A nanobody against a bacterial VapC family toxin

The surface covered by this nanobody was mostly helical, with a few adjoining loop residues, and it mixed aromatic and aliphatic side chains with charged ones. It belonged to a VapC family toxin from a bacterial type II toxin-antitoxin system. Nothing was measured in a laboratory: every structure and every effect described here was computed.

Target sequence: MKTKRLLDSYAVLAYLNGEPAAEAVEQAMKDAEDSGSSLLMSEINIGEVYYILSRKRGPEKADYFFDTILKGLPIEGLPVDFSLILQASRLKAKYPLSYADCFAAAQAIRSEASILTGDPEFKAVEELVTIEWLA

Starting nanobody sequence: EVQLVESGGGLVQPGGSLTLSCAASGFEFRFRRMAWYRQAPGKKRELVAAINIGGSTEYMDSVKGRFTISRDNAKNSVYLQMNSLRAEDTAVYYCARIDGTTGDKPSWGQGTLVTVSS

Residues are numbered sequentially along each chain, without an antibody numbering scheme. The 118-residue binder met the target through its three variable loops, CDR1, CDR2 and CDR3. Each design was made from the best one so far, called the incumbent, and compared with it.

Design 1. Should R30Y and R33V be adopted, the prediction ran, the target would be held far more weakly. In CDR1, Arg30 had formed a salt bridge with target Glu33 and a hydrogen bond to the backbone of target Gly72, while binder Arg33 only grazed target Tyr64. The variant could not be placed reliably on the target. Losing the charge at position 30 seemed the likelier cause, but the two changes were not separated.

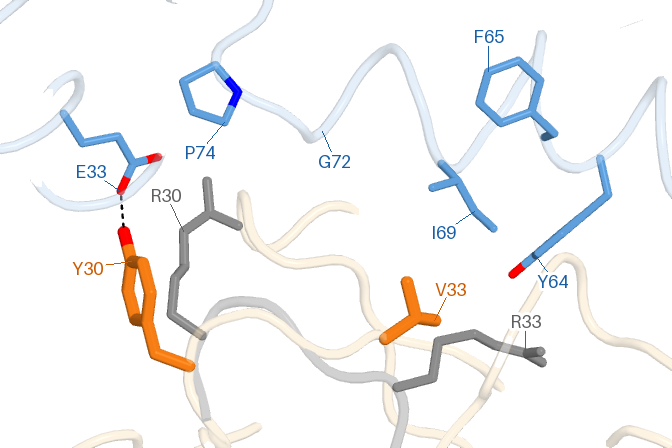
R30Y and R33V near target Glu33, Tyr64 and Gly72, with old side chains in gray, new ones in orange and target residues in blue. Throughout, dashed lines are the polar contacts of just the one model drawn; only those that persist from model to model count as bonds in the text.

Design 2. With E58H present, the binder's hold was predicted to loosen greatly. Glu58 in CDR2 had made a hydrogen bond to target Tyr64, and the histidine variant gave no dependable model of the complex. Histidine differs from glutamate in both shape and charge, though that modest contact did not readily explain so large a loss.

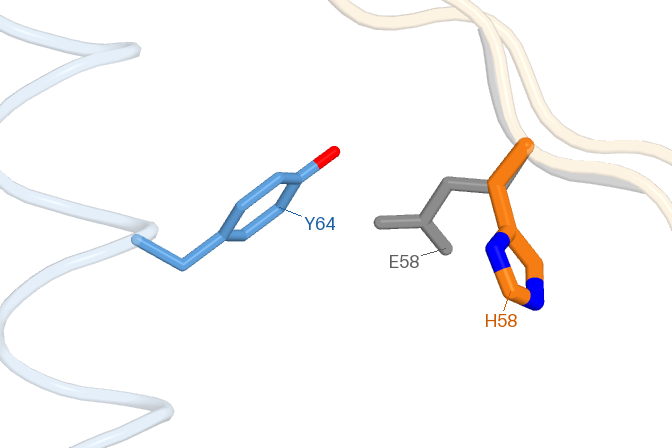
E58H beside target Tyr64, with the variant laid onto the earlier design's pose.

Design 3. For R30S, the computed effect was strongly unfavorable for binding. No trustworthy pose emerged, this time with position 30 changed alone. Serine is short and neutral, so it presumably could neither pair with target Glu33 nor reach the backbone of target Gly72 as arginine had.

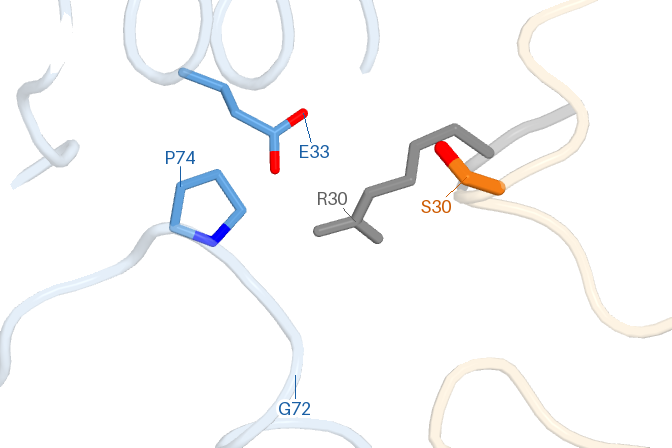
R30S near target Glu33, Gly72 and Pro74.

Design 4. Following E28I and T102D, the complex showed much improved predicted binding. In CDR1, Glu28 had rested against target Glu26 and Lys30; Ile28 kept both contacts and added Gln27. In CDR3, Thr102 had simply leaned on target Arg57, whereas Asp102 also formed a salt bridge with it. Binder Phe31 gained packing against target Tyr15. Removing an acid from beside another acid and placing one beside a base were both plausible benefits, but neither was isolated. Both changes were carried forward in the new incumbent.

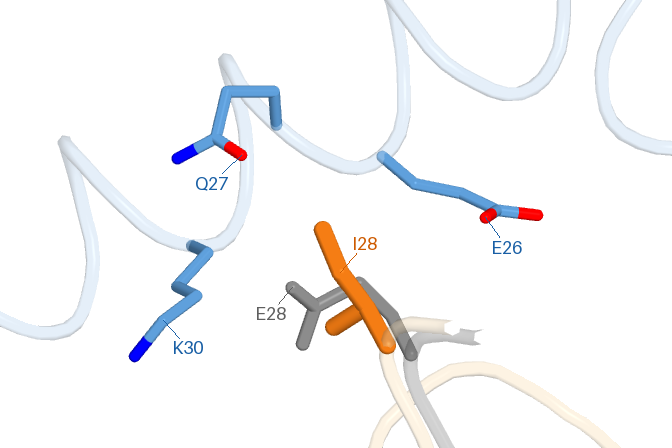
E28I beside target Glu26, Gln27 and Lys30.

Design 5. Taken as a whole, the variant with F31L and D102S was expected to bind far less tightly than the incumbent. Binder Phe31 had nestled among target Tyr15, Glu26, Met29, Lys30, Leu73 and Pro74, with a backbone hydrogen bond to Tyr15. Leucine probably filled that space less well, and serine could not reproduce the salt bridge to target Arg57. The variant's placement was uncertain, and either change could have been responsible.

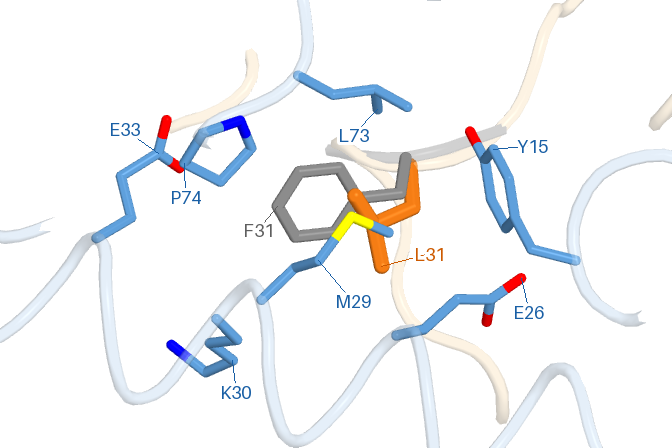
F31L among target Tyr15, Met29, Leu73 and Pro74, with the variant laid onto the earlier design's pose.

Design 6. In sum, R30S with G100D was a large predicted setback, and no reliable complex resulted. Binder Gly100 had only brushed target Leu16, Asn17 and Gly18, while Arg30 had engaged target Glu33 and Gly72. Because R30S had already been very damaging alone, the design revealed little about aspartate at position 100.

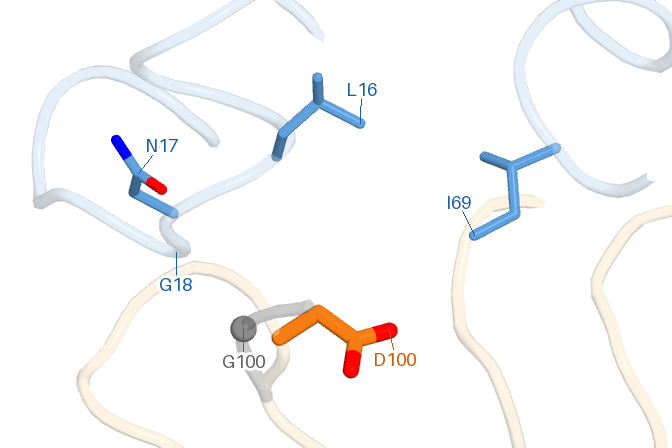
G100D near target Leu16, Asn17 and Gly18, with the variant laid onto the earlier design's pose.

Design 7. Were I28Y and N52Q adopted, the target was expected to be held more weakly. Tyr28 retained the isoleucine's contacts with target Glu26, Gln27 and Lys30 and added a hydrogen bond to Gln27. In CDR2, Gln52 kept the asparagine's hydrogen bond to target Tyr64 and also lay against that residue. These richer contacts did not explain the decline, and the incumbent stayed.

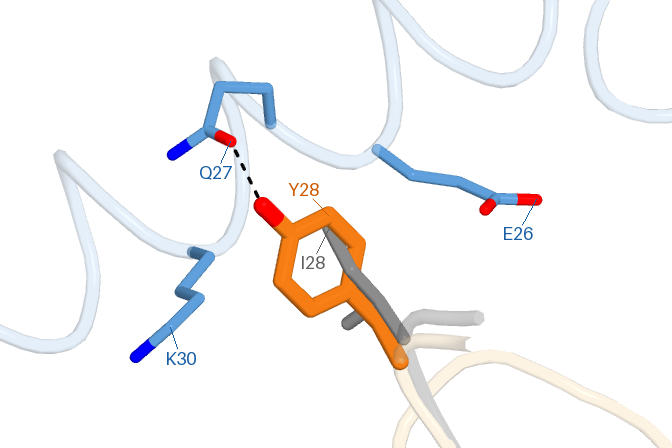
I28Y beside target Glu26, Gln27 and Lys30.

Design 8. When F31L and N52G were present, the binder's modelled hold loosened sharply, leaving no well-defined pose. Glycine removed the side chain of Asn52, which had hydrogen-bonded to target Tyr64, and may have made CDR2 more flexible. Leucine again replaced the ring lying against target Met29, Leu73 and Pro74. The parallel with design 5 cast suspicion on F31L, although neither design tested it alone.

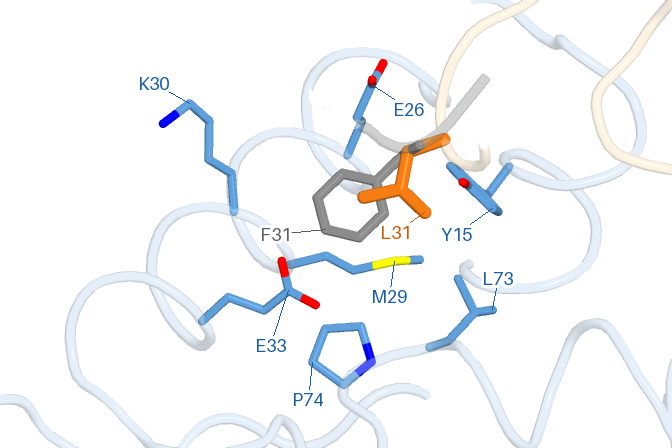
F31L among target Tyr15, Met29, Lys30, Leu73 and Pro74.

Design 9. The predicted effect of R32Y was unfavorable for binding. Arg32 in CDR1 had lain against target Glu26 and formed a salt bridge with it; Tyr32 stayed in contact but offered only a hydrogen bond. Despite some new packing by CDR2, the binder lost the hydrogen bonds from Glu58 to target Tyr64 and from Thr101 to target Leu16. A neutral donor appeared to be an incomplete substitute for a positive charge.

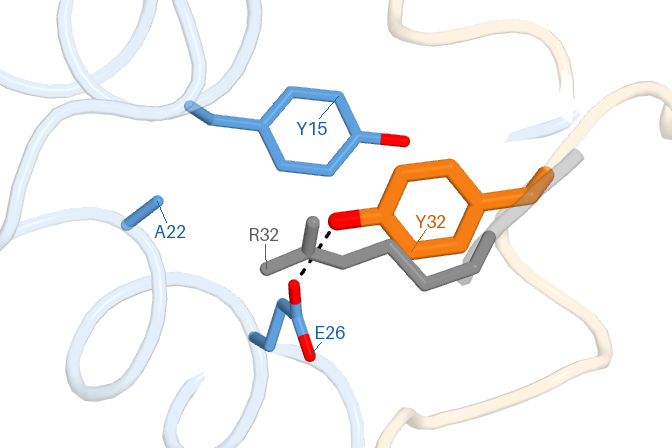
R32Y near target Tyr15, Ala22 and Glu26.

Design 10. Taken alone, R30K gave a variant predicted to bind less tightly than the incumbent. Lys30 preserved the salt bridge with target Glu33 but lost the hydrogen bond to the backbone of target Gly72. The penalty was milder than with serine, which suggested that charge did part of the work. Arginine's broad guanidinium group, able to serve both partners at once, probably did the rest.

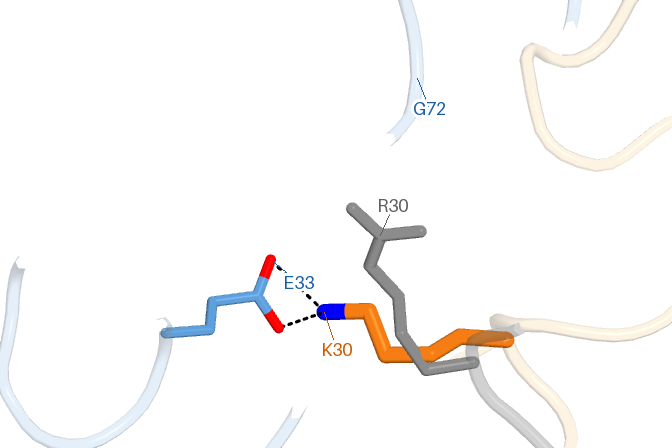
R30K near target Glu33 and Gly72.

Design 11. Overall, G100S was computed to be a neutral change. Where glycine had skimmed target Leu16, Asn17 and Gly18, serine settled against Asn17, and binder Asp99 gained a backbone-to-backbone hydrogen bond with target Gly18. There seemed to be room for a small side chain, but it brought no clear advantage and was not carried forward.

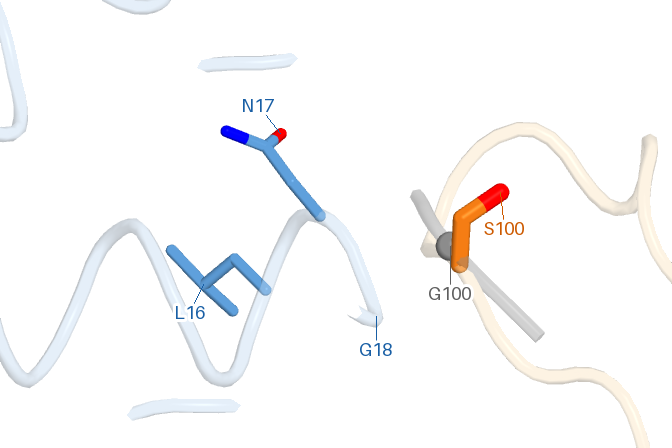
G100S beside target Leu16, Asn17 and Gly18.

Design 12. Should T101I be adopted, the calculation indicated, the target would be held more tightly. Like threonine, Ile101 touched target Leu16 and bonded to it backbone to backbone. It gave up a hydrogen bond to target Arg57, but gained packing against target Lys61 and Tyr64 and a backbone hydrogen bond to Lys61. A larger nonpolar side chain plausibly suited the leucine, the aromatic ring and the lysine's hydrocarbon stem. Binder Arg33 meanwhile replaced Glu58 as a hydrogen-bond partner of target Tyr64, so the Glu58 bond itself appeared dispensable. This design became the incumbent.

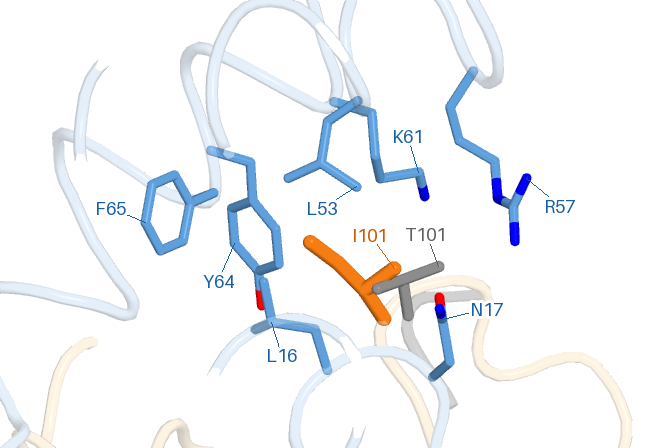
T101I near target Leu16, Arg57, Lys61 and Tyr64.

Design 13. Following R30H and I101V, the modelled complex showed severely impaired binding. His30 touched target Glu33 and hydrogen-bonded to it, but lacked both the salt bridge and the link to target Gly72. Val101 stayed against target Leu16 and Lys61 while losing the contact with Tyr64 and the hydrogen bond to Lys61. Each shorter side chain surrendered something, so the loss could not be assigned to either.

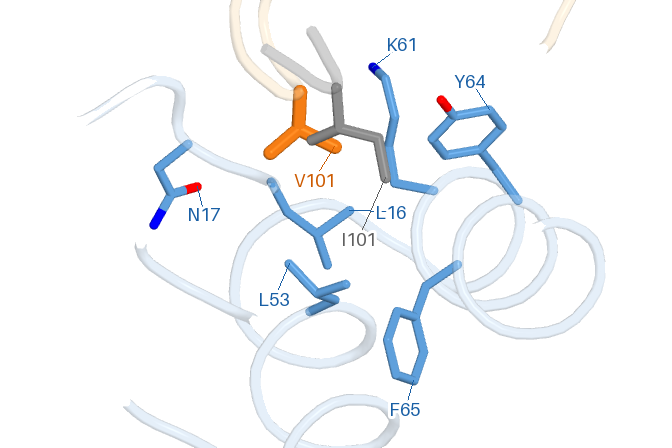
I101V near target Leu16, Lys61 and Tyr64.

Design 14. With F31W in place, the binder's hold was expected to slacken greatly. Phe31 had fitted against target Glu26, Met29, Lys30, Leu73 and Pro74, whereas the tryptophan variant found no convincing position on the target. Aromatic character was evidently not enough, and the larger ring system may have overfilled the site.

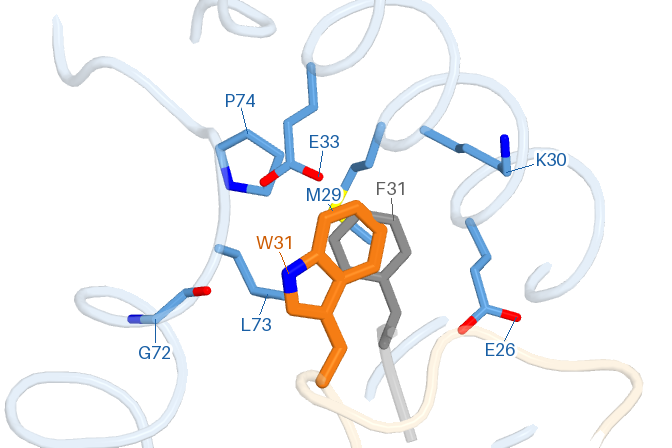
F31W among target Glu26, Met29, Lys30, Leu73 and Pro74.

Design 15. For F31M, the predicted effect on binding was highly unfavorable, and the complex could not be modelled with confidence. Methionine is hydrophobic but flexible, and lacks the flat face that Phe31 had presented to target Met29, Leu73 and Pro74. Together with the leucine and tryptophan designs, this suggested a site sensitive to both size and shape.

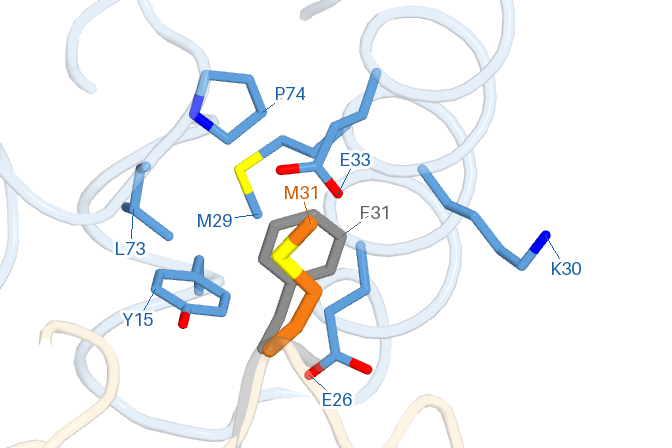
F31M among target Tyr15, Met29, Leu73 and Pro74.

Design 16. After I28W and I101W, the complex showed impaired predicted binding. Trp28 kept the isoleucine's contacts and added a hydrogen bond to target Gln27, as tyrosine had in design 7. Trp101 spread onto target Leu53, Arg57 and Ile69 but lost the backbone hydrogen bonds to target Leu16 and Lys61. Its bulk may have displaced the CDR3 backbone, although the change at position 28 could also have been to blame.

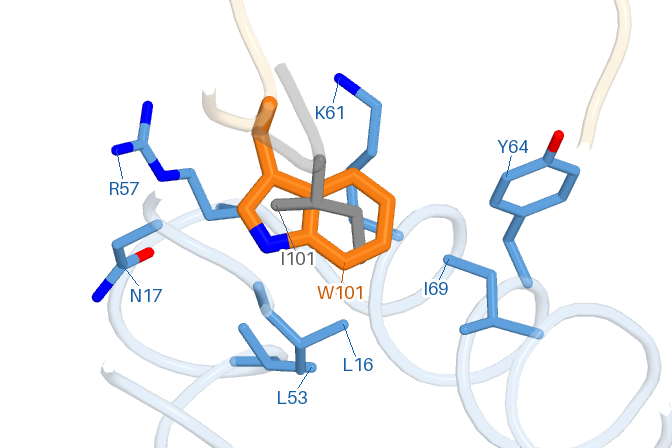
I101W near target Leu16, Leu53, Arg57, Lys61, Tyr64 and Ile69.

Design 17. On its own, D102Y gave a variant expected to bind more tightly than the incumbent. Tyr102 forfeited the aspartate's salt bridge with target Arg57 but still lay against that residue, and it also reached target Leu16, Leu53, Lys61 and Tyr64. It bonded backbone to backbone with target Leu16 and made hydrogen bonds to the main chain of target Lys61 and Phe65. Nearby, binder Ile101 gained contact with target Tyr15, and binder Ser56 took over from Arg33 in bonding to target Tyr64. Broad packing and hydrogen bonding apparently outweighed the lost ion pair, and the change was kept.

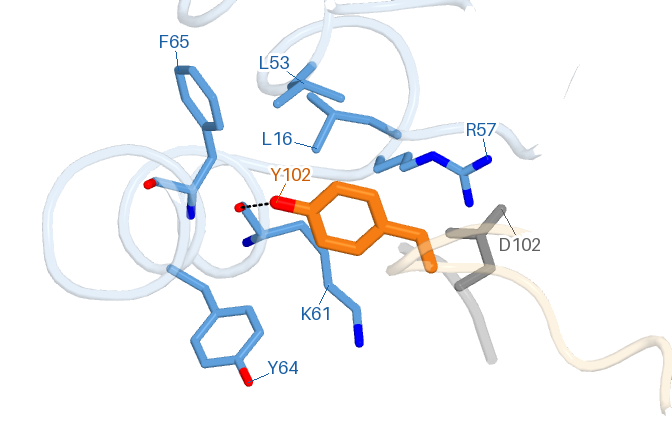
D102Y among target Leu16, Leu53, Arg57, Lys61, Tyr64 and Phe65.

Design 17 ranked highest in the series. It differed from the start by E28I, T101I and T102Y, was predicted to bind far better, and had a confidently modelled interface.

Final nanobody sequence: EVQLVESGGGLVQPGGSLTLSCAASGFIFRFRRMAWYRQAPGKKRELVAAINIGGSTEYMDSVKGRFTISRDNAKNSVYLQMNSLRAEDTAVYYCARIDGIYGDKPSWGQGTLVTVSS

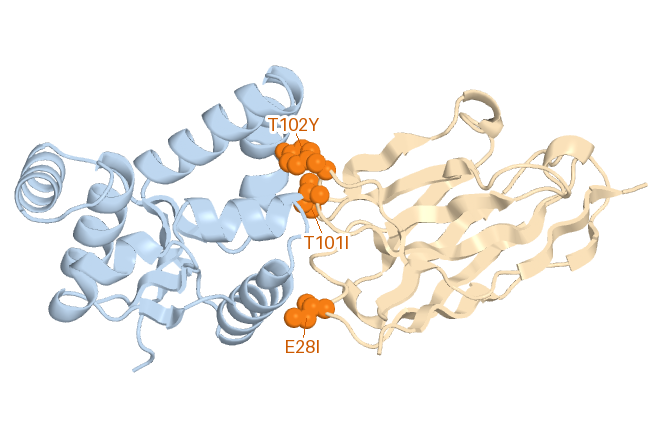
The whole final complex, with the target in pale blue, the binder in pale orange and the side chains that differ from the start as orange spheres.

The predictions favored an interface carried by CDR1 and CDR3. In CDR1, they preferred arginine at position 30 to span target Glu33 and the Gly72 backbone, phenylalanine at 31 to fit against target Met29, Leu73 and Pro74, and arginine at 32 to pair with target Glu26. Isoleucine appeared to suit position 28, though it was never tested alone. In CDR3, they favored isoleucine at 101 and tyrosine at 102, which covered the target surface around Leu16 while keeping backbone hydrogen bonds to it; position 100 accepted glycine or serine. CDR2 supplied small polar partners for target Tyr64 in Asn52 and Ser56, and glutamate was much preferred to histidine at 58 for reasons the contacts left unclear.

The predictions argued against shortening or neutralizing binder Arg30, neutralizing Arg32 or reshaping Phe31 and, less certainly, against bulky aromatics at positions 28 and 101. Added contacts alone did not reliably bring tighter predicted binding.